The target was an SsgA family sporulation/cell division regulator from Streptomyces.

Target sequence: MKSCVDHMLDMELVSPLGVRVVVPTQLLYRTQDPLAVELLFHNSVHGLTPWIFARDLLTEGTRTPSGSGDVRIWPTGSRPTSLLHLLLSSPHGSAHLTAPLPAVERWLCRTYRLVPPGSESDALDLDTDLGRFLDGGR

Starting nanobody, numbered sequentially along the chain: QVQLVETGGGLVQPGGSLKLSCAASGSSISTYTLGWYRQAPGKQRELVATMTASGYTFSEDSVKGRFTISRDNAKNTVYLQMNSLKPEDTAVYYCNAYDDDTDEEDYWGQGTQVTVSS

Co-folded model of the target and the binder:
Amino acid sequence: MKSCVDHMLDMELVSPLGVRVVVPTQLLYRTQDPLAVELLFHNSVHGLTPWIFARDLLTEGTRTPSGSGDVRIWPTGSRPTSLLHLLLSSPHGSAHLTAPLPAVERWLCRTYRLVPPGSESDALDLDTDLGRFLDGGR
Amino acid sequence: QVQLVETGGGLVQPGGSLKLSCAASGSSISTYTLGWYRQAPGKQRELVATMTASGYTFSEDSVKGRFTISRDNAKNTVYLQMNSLKPEDTAVYYCNAYDDDTDEEDYWGQGTQVTVSS
């Protein structure tokens, strides 16, 4: 059976001029793509902008700087006001966002309760995951 | 600590309307992200609509245009206006609240039953 762990939170866009821009963001994890997380950034002009990257990259970024290239993630500060930073790059430019680190950690914890670390390949079995597929029949 | 109590559920005919209320007590919900979830028999609980503290709203595609989430911070209450109800909307509806700027776990109500049947 398909499952999803989602969470809506407000991120902030970091501006060189110190202007705070709130970016409502949906965090999505789906068992059909168990190695990845999806961040849906709400842009009032263009709607939802998806970014998809490795769950483990995000998790690593909650503890120490992670990523190289299009997605870079690092933590700052201490609880409860600690922040997670995301630097997202594309050919059209880059965006630097911050999120409450504890909230991202709690959401990640929910995703790992659903699909534990090291169990992702079981969810990806192309034979329709014999146990999960047969659960309703056997 | 926040306590959530849903009201407003009931039996309604297809095409009808209901307005659910979720009264919060214990603390102000003005900084909280608020949500409505539903669970039909034998199914997983699913998000219906959510509203962030900044006022941004999101609704699942199956209810978009029919259901509207709103809040009244003065009454410490969140609402779900449900229009054009269909039999597939039959479920127990739950109120949810969380504040991402704290280490608090989510708060949940006990749920209110909505039944859409002729």
């Amino acid at each position: 059976m398909k499952s999803c762990v989602d969470h809506m939170l407000d991120m902030e866009l970091v501006s060189p001029l110190g202007v705070r821009v709130v970016v409502p963001t949906q965090l999505l994890y789906r068992t059909q793509d168990p190695l990845a997380v999806e961040l849906l950034f709400h842009n009032s002009v263009h709607g939802l902008t998806p970014w998809i990257f490795a769950r483990d990259l995000l998790t690593e970024g909650t503890r120490t700087p992670s990523g190289s290239g299009d997605v870079r993630i690092w933590p700052t500060g201490s609880r409860p006001t600690s922040l997670l930073h995301l630097l997202l790059s594309s050919p059209h430019g880059s965006a630097h966002l911050t999120a409450p680190l504890p909230a991202v950690e709690r959401w990640l914890c929910r995703t790992y309760r659903l699909v534990p670390p090291g169990s992702e390949s079981d969810a990806l079995d192309l034979d329709t995951d014999l146990g999960r597929f047969l659960d309703g029949g056997r | 600590q926040v306590q959530l109590v849903e009201t407003g559920g009931g039996l309604v005919q297809p095409g009808g309307s209901l307005k659910l209320s979720c009264a919060a007590s214990g603390s102000s919900i003005s900084t909280y992200t608020l949500g409505w979830y539903r669970q039909a028999p034998g199914k997983q609980r699913e998000l219906v609509a959510t509203m962030t503290a900044s006022g941004y709203t999101f609704s699942e595609d199956s209810v978009k245009g029919r259901f509207t989430i709103s809040r009244d911070n003065a009454k410490n209450t969140v609402y779900l206006q449900m229009n054009s109800l269909k039999p597939e909307d039959t479920a127990v509806y739950y109120c949810n609240a969380y504040d991402d700027d704290t280490d608090e776990e989510d708060y949940w109500g006990q749920g209110t039953q909505v039944t859409v049947s002729s």

Every structure and binding outcome below came from prediction, not measurement.

## Mutant 1: D100I

Relative to the starting nanobody, the first template, D100I gave a poorer predicted binder. It exchanged a CDR3 carboxylate for a branched hydrocarbon, but neither protein could be placed reliably on the target, so contacts offered no explanation.

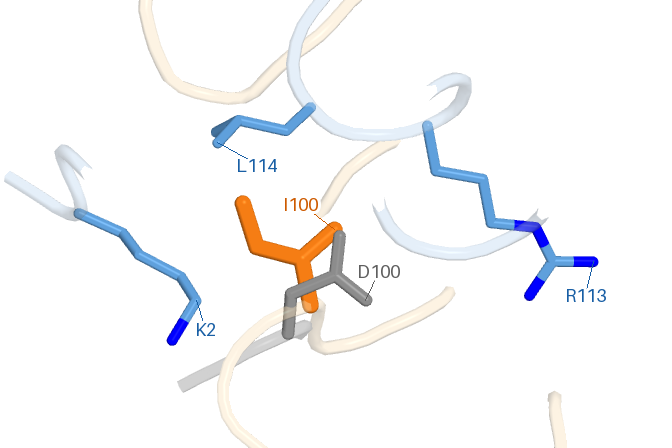
D100I near target K2, R113 and L114, with the template laid onto the mutant's pose (old side chain gray, new orange, target residues blue). Here and below, any dashes link polar atoms that lie close in one sampled model; a bond that most other predictions lack is treated as absent in the text.

## Mutant 2: T33Y and T102W

Introducing T33Y in CDR1 and T102W in CDR3 loosened predicted binding. Two small polar residues became large aromatics, yet the binding mode remained uncertain, and neither could be blamed individually.

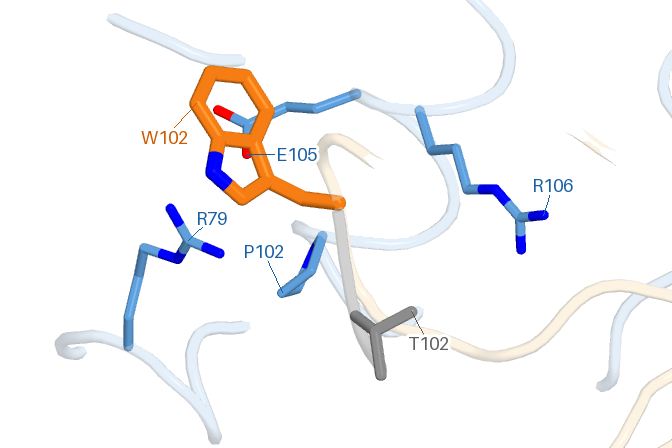
T102W near target R79, P102, E105 and R106, with the template laid onto the mutant's pose.

## Mutant 3: Y56L

Y56L was predicted to reduce affinity. Leucine kept this CDR2 position hydrophobic but lacked the ring and hydroxyl; without a dependable complex, it was unclear which mattered.

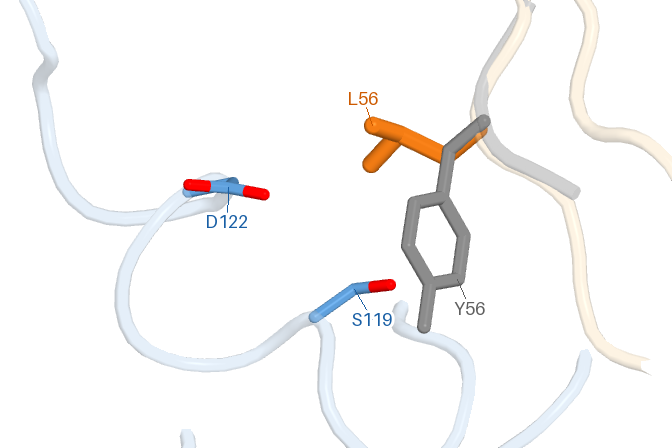
Y56L near target S119 and D122, with the template laid onto the mutant's pose.

## Mutant 4: T50S

Carrying T50S, the nanobody was expected to bind about as before. Removing one methyl group from CDR2 left its placement unresolved, and the starting design remained the template.

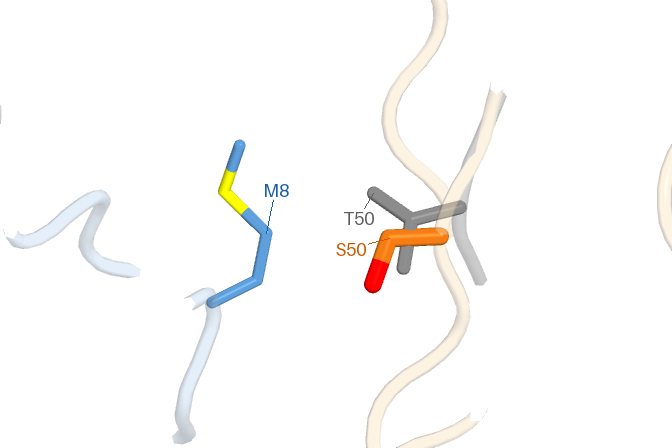
T50S beside target M8.

## Mutant 5: T50Y and E104K

With T50Y and E104K, computed affinity fell. One mutation enlarged a CDR2 side chain and the other reversed a CDR3 charge, but no trustworthy structure emerged to explain the result.

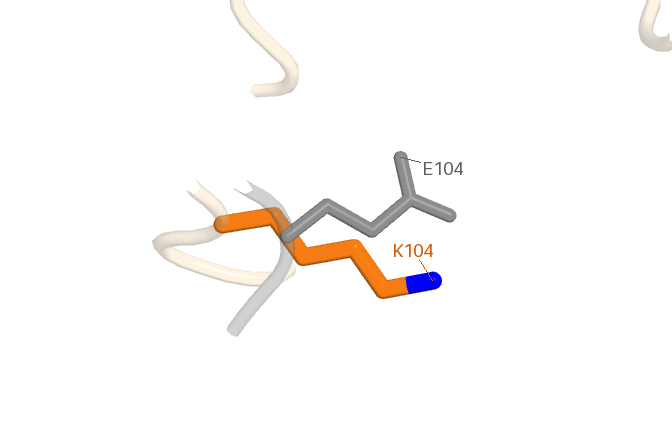
E104K, with the template laid onto the mutant's pose and no target residue close enough to draw.

## Mutant 6: T50S and A53V

When T50S and A53V were made together, predicted binding went up sharply. A well-defined complex appeared, in which binder S50 rested against target M8 and binder V53 grazed target D10.

Serine may have left room for the methionine, while valine may have influenced the shape of CDR2. Since T50S alone had changed little, the gain seemed to need valine or the combination, although valine's marginal contact did not explain it. This mutant became the template.

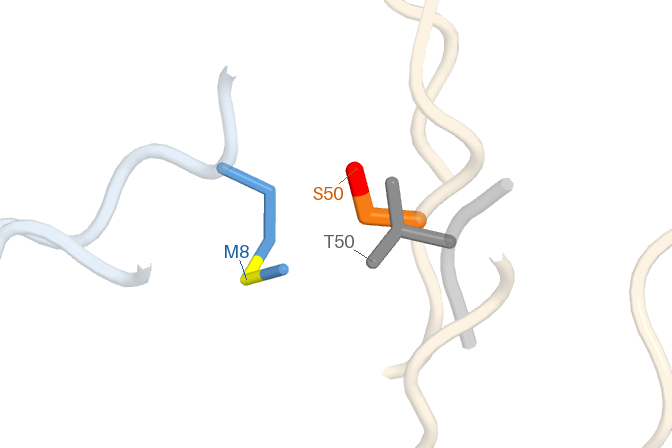
T50S in the double mutant, beside target M8.

## Mutant 7: V53A and D99R

Relative to the new template, V53A with D99R made a poorer predicted binder. Alanine brushed target D10 as valine had, but binder R99 scarcely reached target R106, with which D99 had formed a backbone hydrogen bond. Repulsion between the arginines was a plausible cause, though not isolated.

Binder Y98 gained a hydrogen bond to the target M8 backbone, but binder S50, T52 and Y56 respectively lost packing against target M8, packing against L9 and a hydrogen bond to H42.

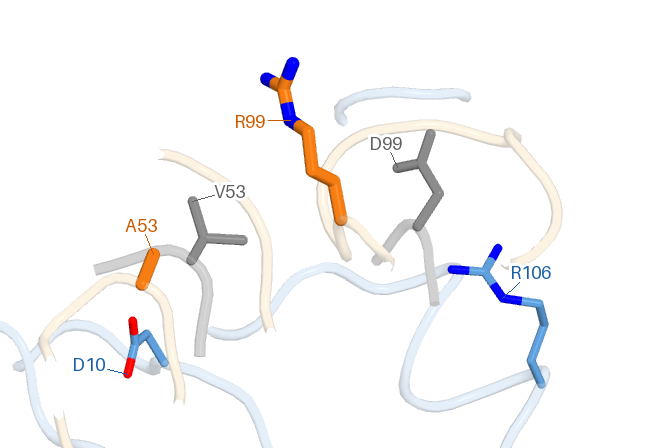
D99R and V53A with target D10 and R106.

## Mutant 8: Y98E

Introducing Y98E gave much tighter predicted binding. The CDR3 tyrosine had lain against target H7, A103 and R106 and hydrogen-bonded to the A103 backbone. Glutamate kept the contacts with H7 and R106 and formed salt bridges with target R106 and R110. These arginines sat one helical turn apart, making a positive patch that apparently suited a carboxylate better than a ring. Y98E joined the template.

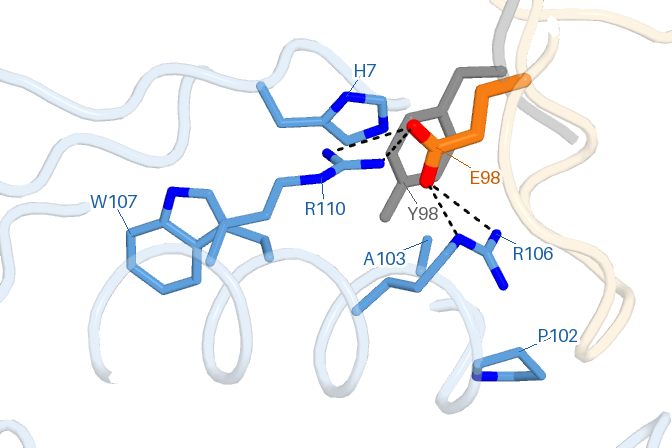
Y98E among target H7, A103, R106 and R110.

## Mutant 9: E98Q

E98Q was predicted to lower affinity. Glutamine, similar in size but neutral, still touched target H7 and R106 and added a hydrogen bond to H7. However, both salt bridges disappeared, and binder Y56 lost contact with target M8. The comparison suggested that charge mattered beyond shape, and E98 stayed.

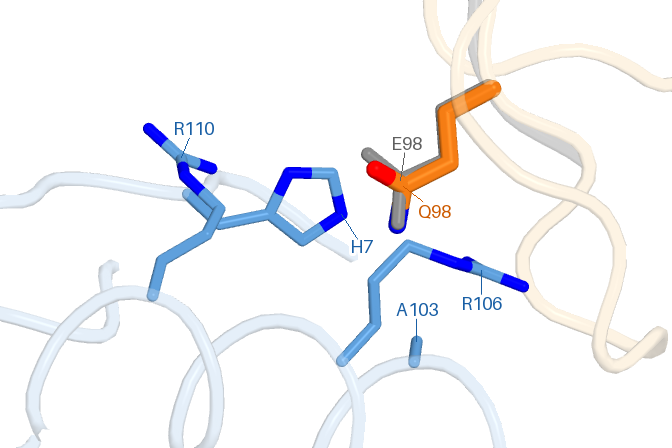
E98Q with target H7, A103, R106 and R110.

## Mutant 10: Y56I

Bearing Y56I, the nanobody was expected to bind far less readily. Tyrosine had spanned target M8, P24 and H42, whereas isoleucine reached only P24, probably because a short, branched side chain could not cover the same surface.

Binder D103 gained packing against target R79, but binder S50 left target M8, and binder E98 and D106 lost their salt bridges to target R110.

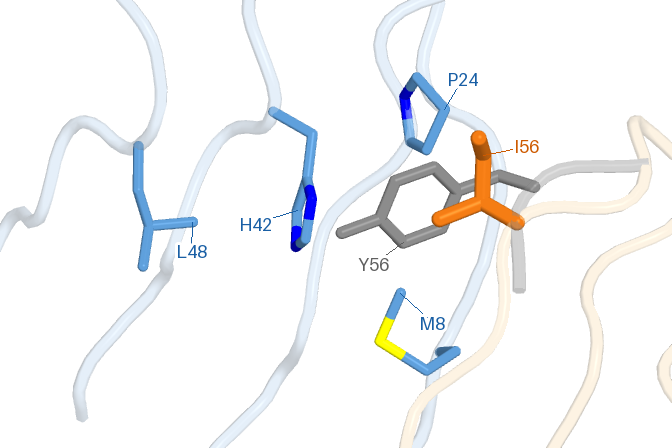
Y56I with target M8, P24, H42 and L48.

## Mutant 11: S50L and Y56Q

With S50L and Y56Q, computed affinity fell steeply, and the nanobody could no longer be placed reliably. Both original residues had touched target M8. Leucine may have crowded that methionine, and glutamine lacked the ring that had also covered target P24 and H42, but their effects could not be separated.

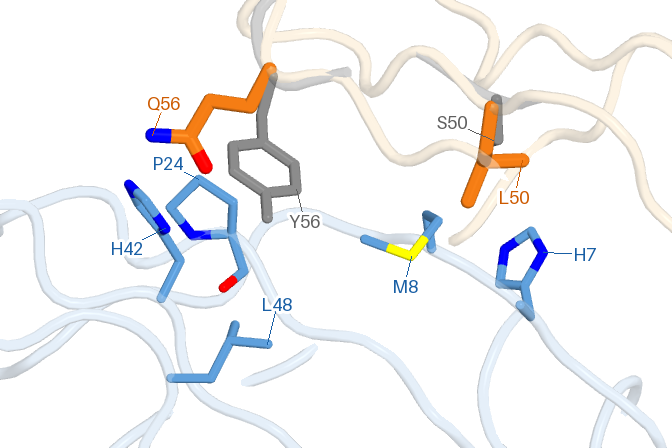
Y56Q and S50L near target H7, M8, P24 and H42, with the mutant laid onto the template's pose.

## Mutant 12: S54P

When S54P was made in CDR2, predicted binding went down drastically, leaving no well-defined complex. Serine had made both backbone and side-chain hydrogen bonds to target D10. Proline, having neither an amide hydrogen nor a hydroxyl, presumably could not replace them, and its ring may also have distorted the loop.

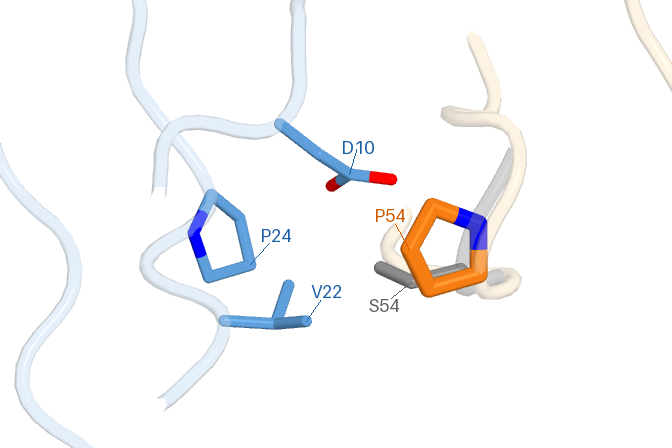
S54P near target D10, V22 and P24, with the mutant laid onto the template's pose.

## Mutant 13: E98S and D100Y

Compared with the template, E98S with D100Y made a far poorer predicted binder. Serine gave up both salt bridges and only skimmed target H7. Binder D100 had hydrogen-bonded to target H7, nestled against P100 and A103, and paired its backbone with that of A103; tyrosine merely leaned on H7. Either loss could have contributed.

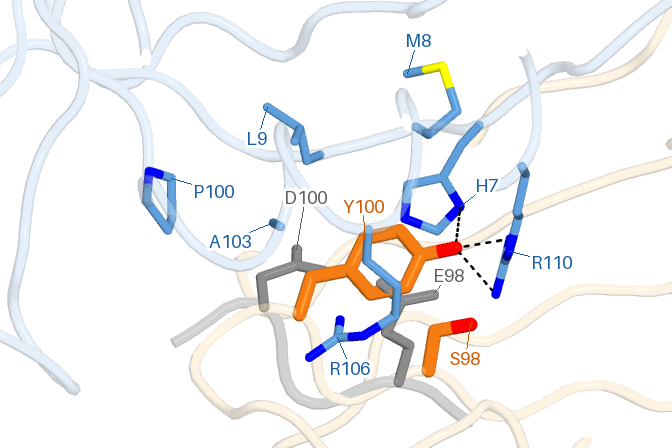
D100Y and E98S with target H7, P100, A103, R106 and R110.

## Mutant 14: V53A

Introducing V53A alone left predicted binding about steady. Both side chains only grazed target D10, and losing a hydrogen bond between binder Q44 and target S3 had little apparent cost. Valine thus seemed dispensable in this background, which pointed to D99R as the likelier problem in mutant 7. The template kept V53.

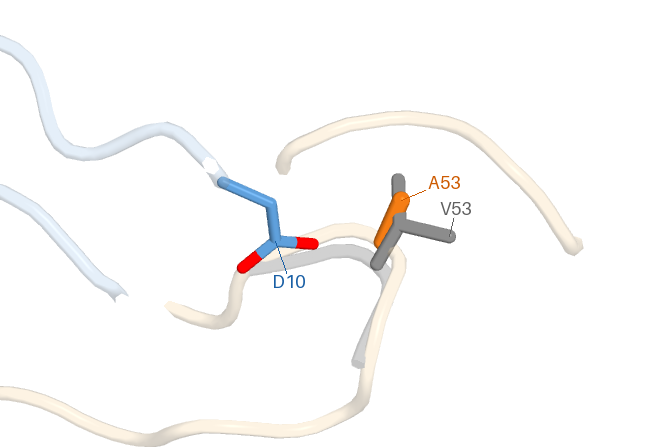
V53A beside target D10.

## Mutant 15: F58W and D106P

F58W with D106P was predicted to enhance affinity. In CDR2, tryptophan preserved phenylalanine's packing against target M8 and Q26, extended it to D6 and hydrogen-bonded to Q26, consistent with its larger ring system and NH donor.

In CDR3, binder P106 lay against target R106, while the salt bridges from binder D106 and E98 to target R110 were lost. The new contacts apparently outweighed those losses, although neither mutation could be credited alone. Both were kept.

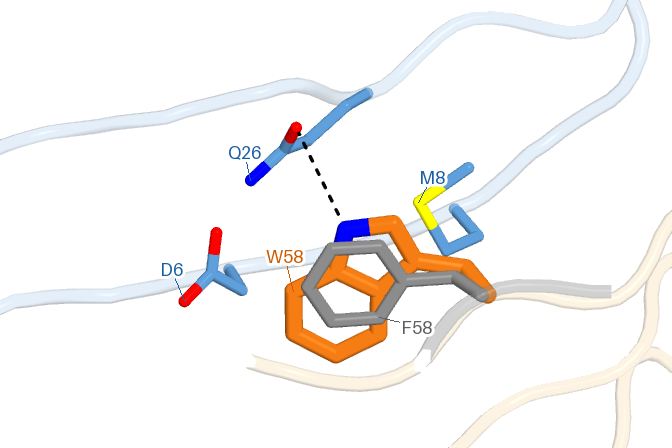
F58W with target D6, M8 and Q26.

## The resulting design

Mutant 15 was the best design overall. It carried T50S, A53V, F58W, Y98E and D106P, had a confidently modelled interface, and was predicted to bind far better than the starting nanobody.

Final sequence: QVQLVETGGGLVQPGGSLKLSCAASGSSISTYTLGWYRQAPGKQRELVASMTVSGYTWSEDSVKGRFTISRDNAKNTVYLQMNSLKPEDTAVYYCNAEDDDTDEEPYWGQGTQVTVSS

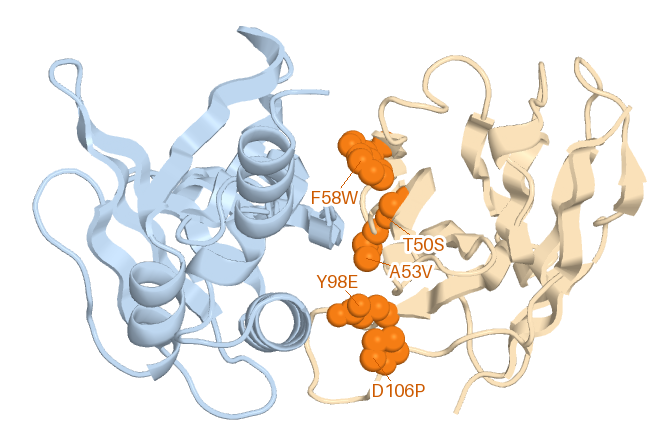
The final complex, with the target pale blue, the binder pale orange and side chains that differ from the start as orange spheres.

Against the target's strands, the predictions favored a small residue at binder position 50, a hydrogen-bonding serine at 54, and aromatics at 56 and 58 around target M8. Binder T52 joined S54 in bonding to target D10, while position 53 tolerated alanine or valine once the interface was established.

Against the target's helix and nearby residues, they favored an acidic CDR3: E98 paired with target R106, D100 engaged target H7 and A103, and the unmutated D103 paired with target R79. Salt bridges to target R110 appeared expendable in exchange for other contacts.

The predictions disfavored proline at binder position 54, nonaromatic replacements at 56 and loss of charge at 98. Less certainly, since the evidence came from double mutants, they also argued against bulk at 50, arginine at 99 and tyrosine at 100.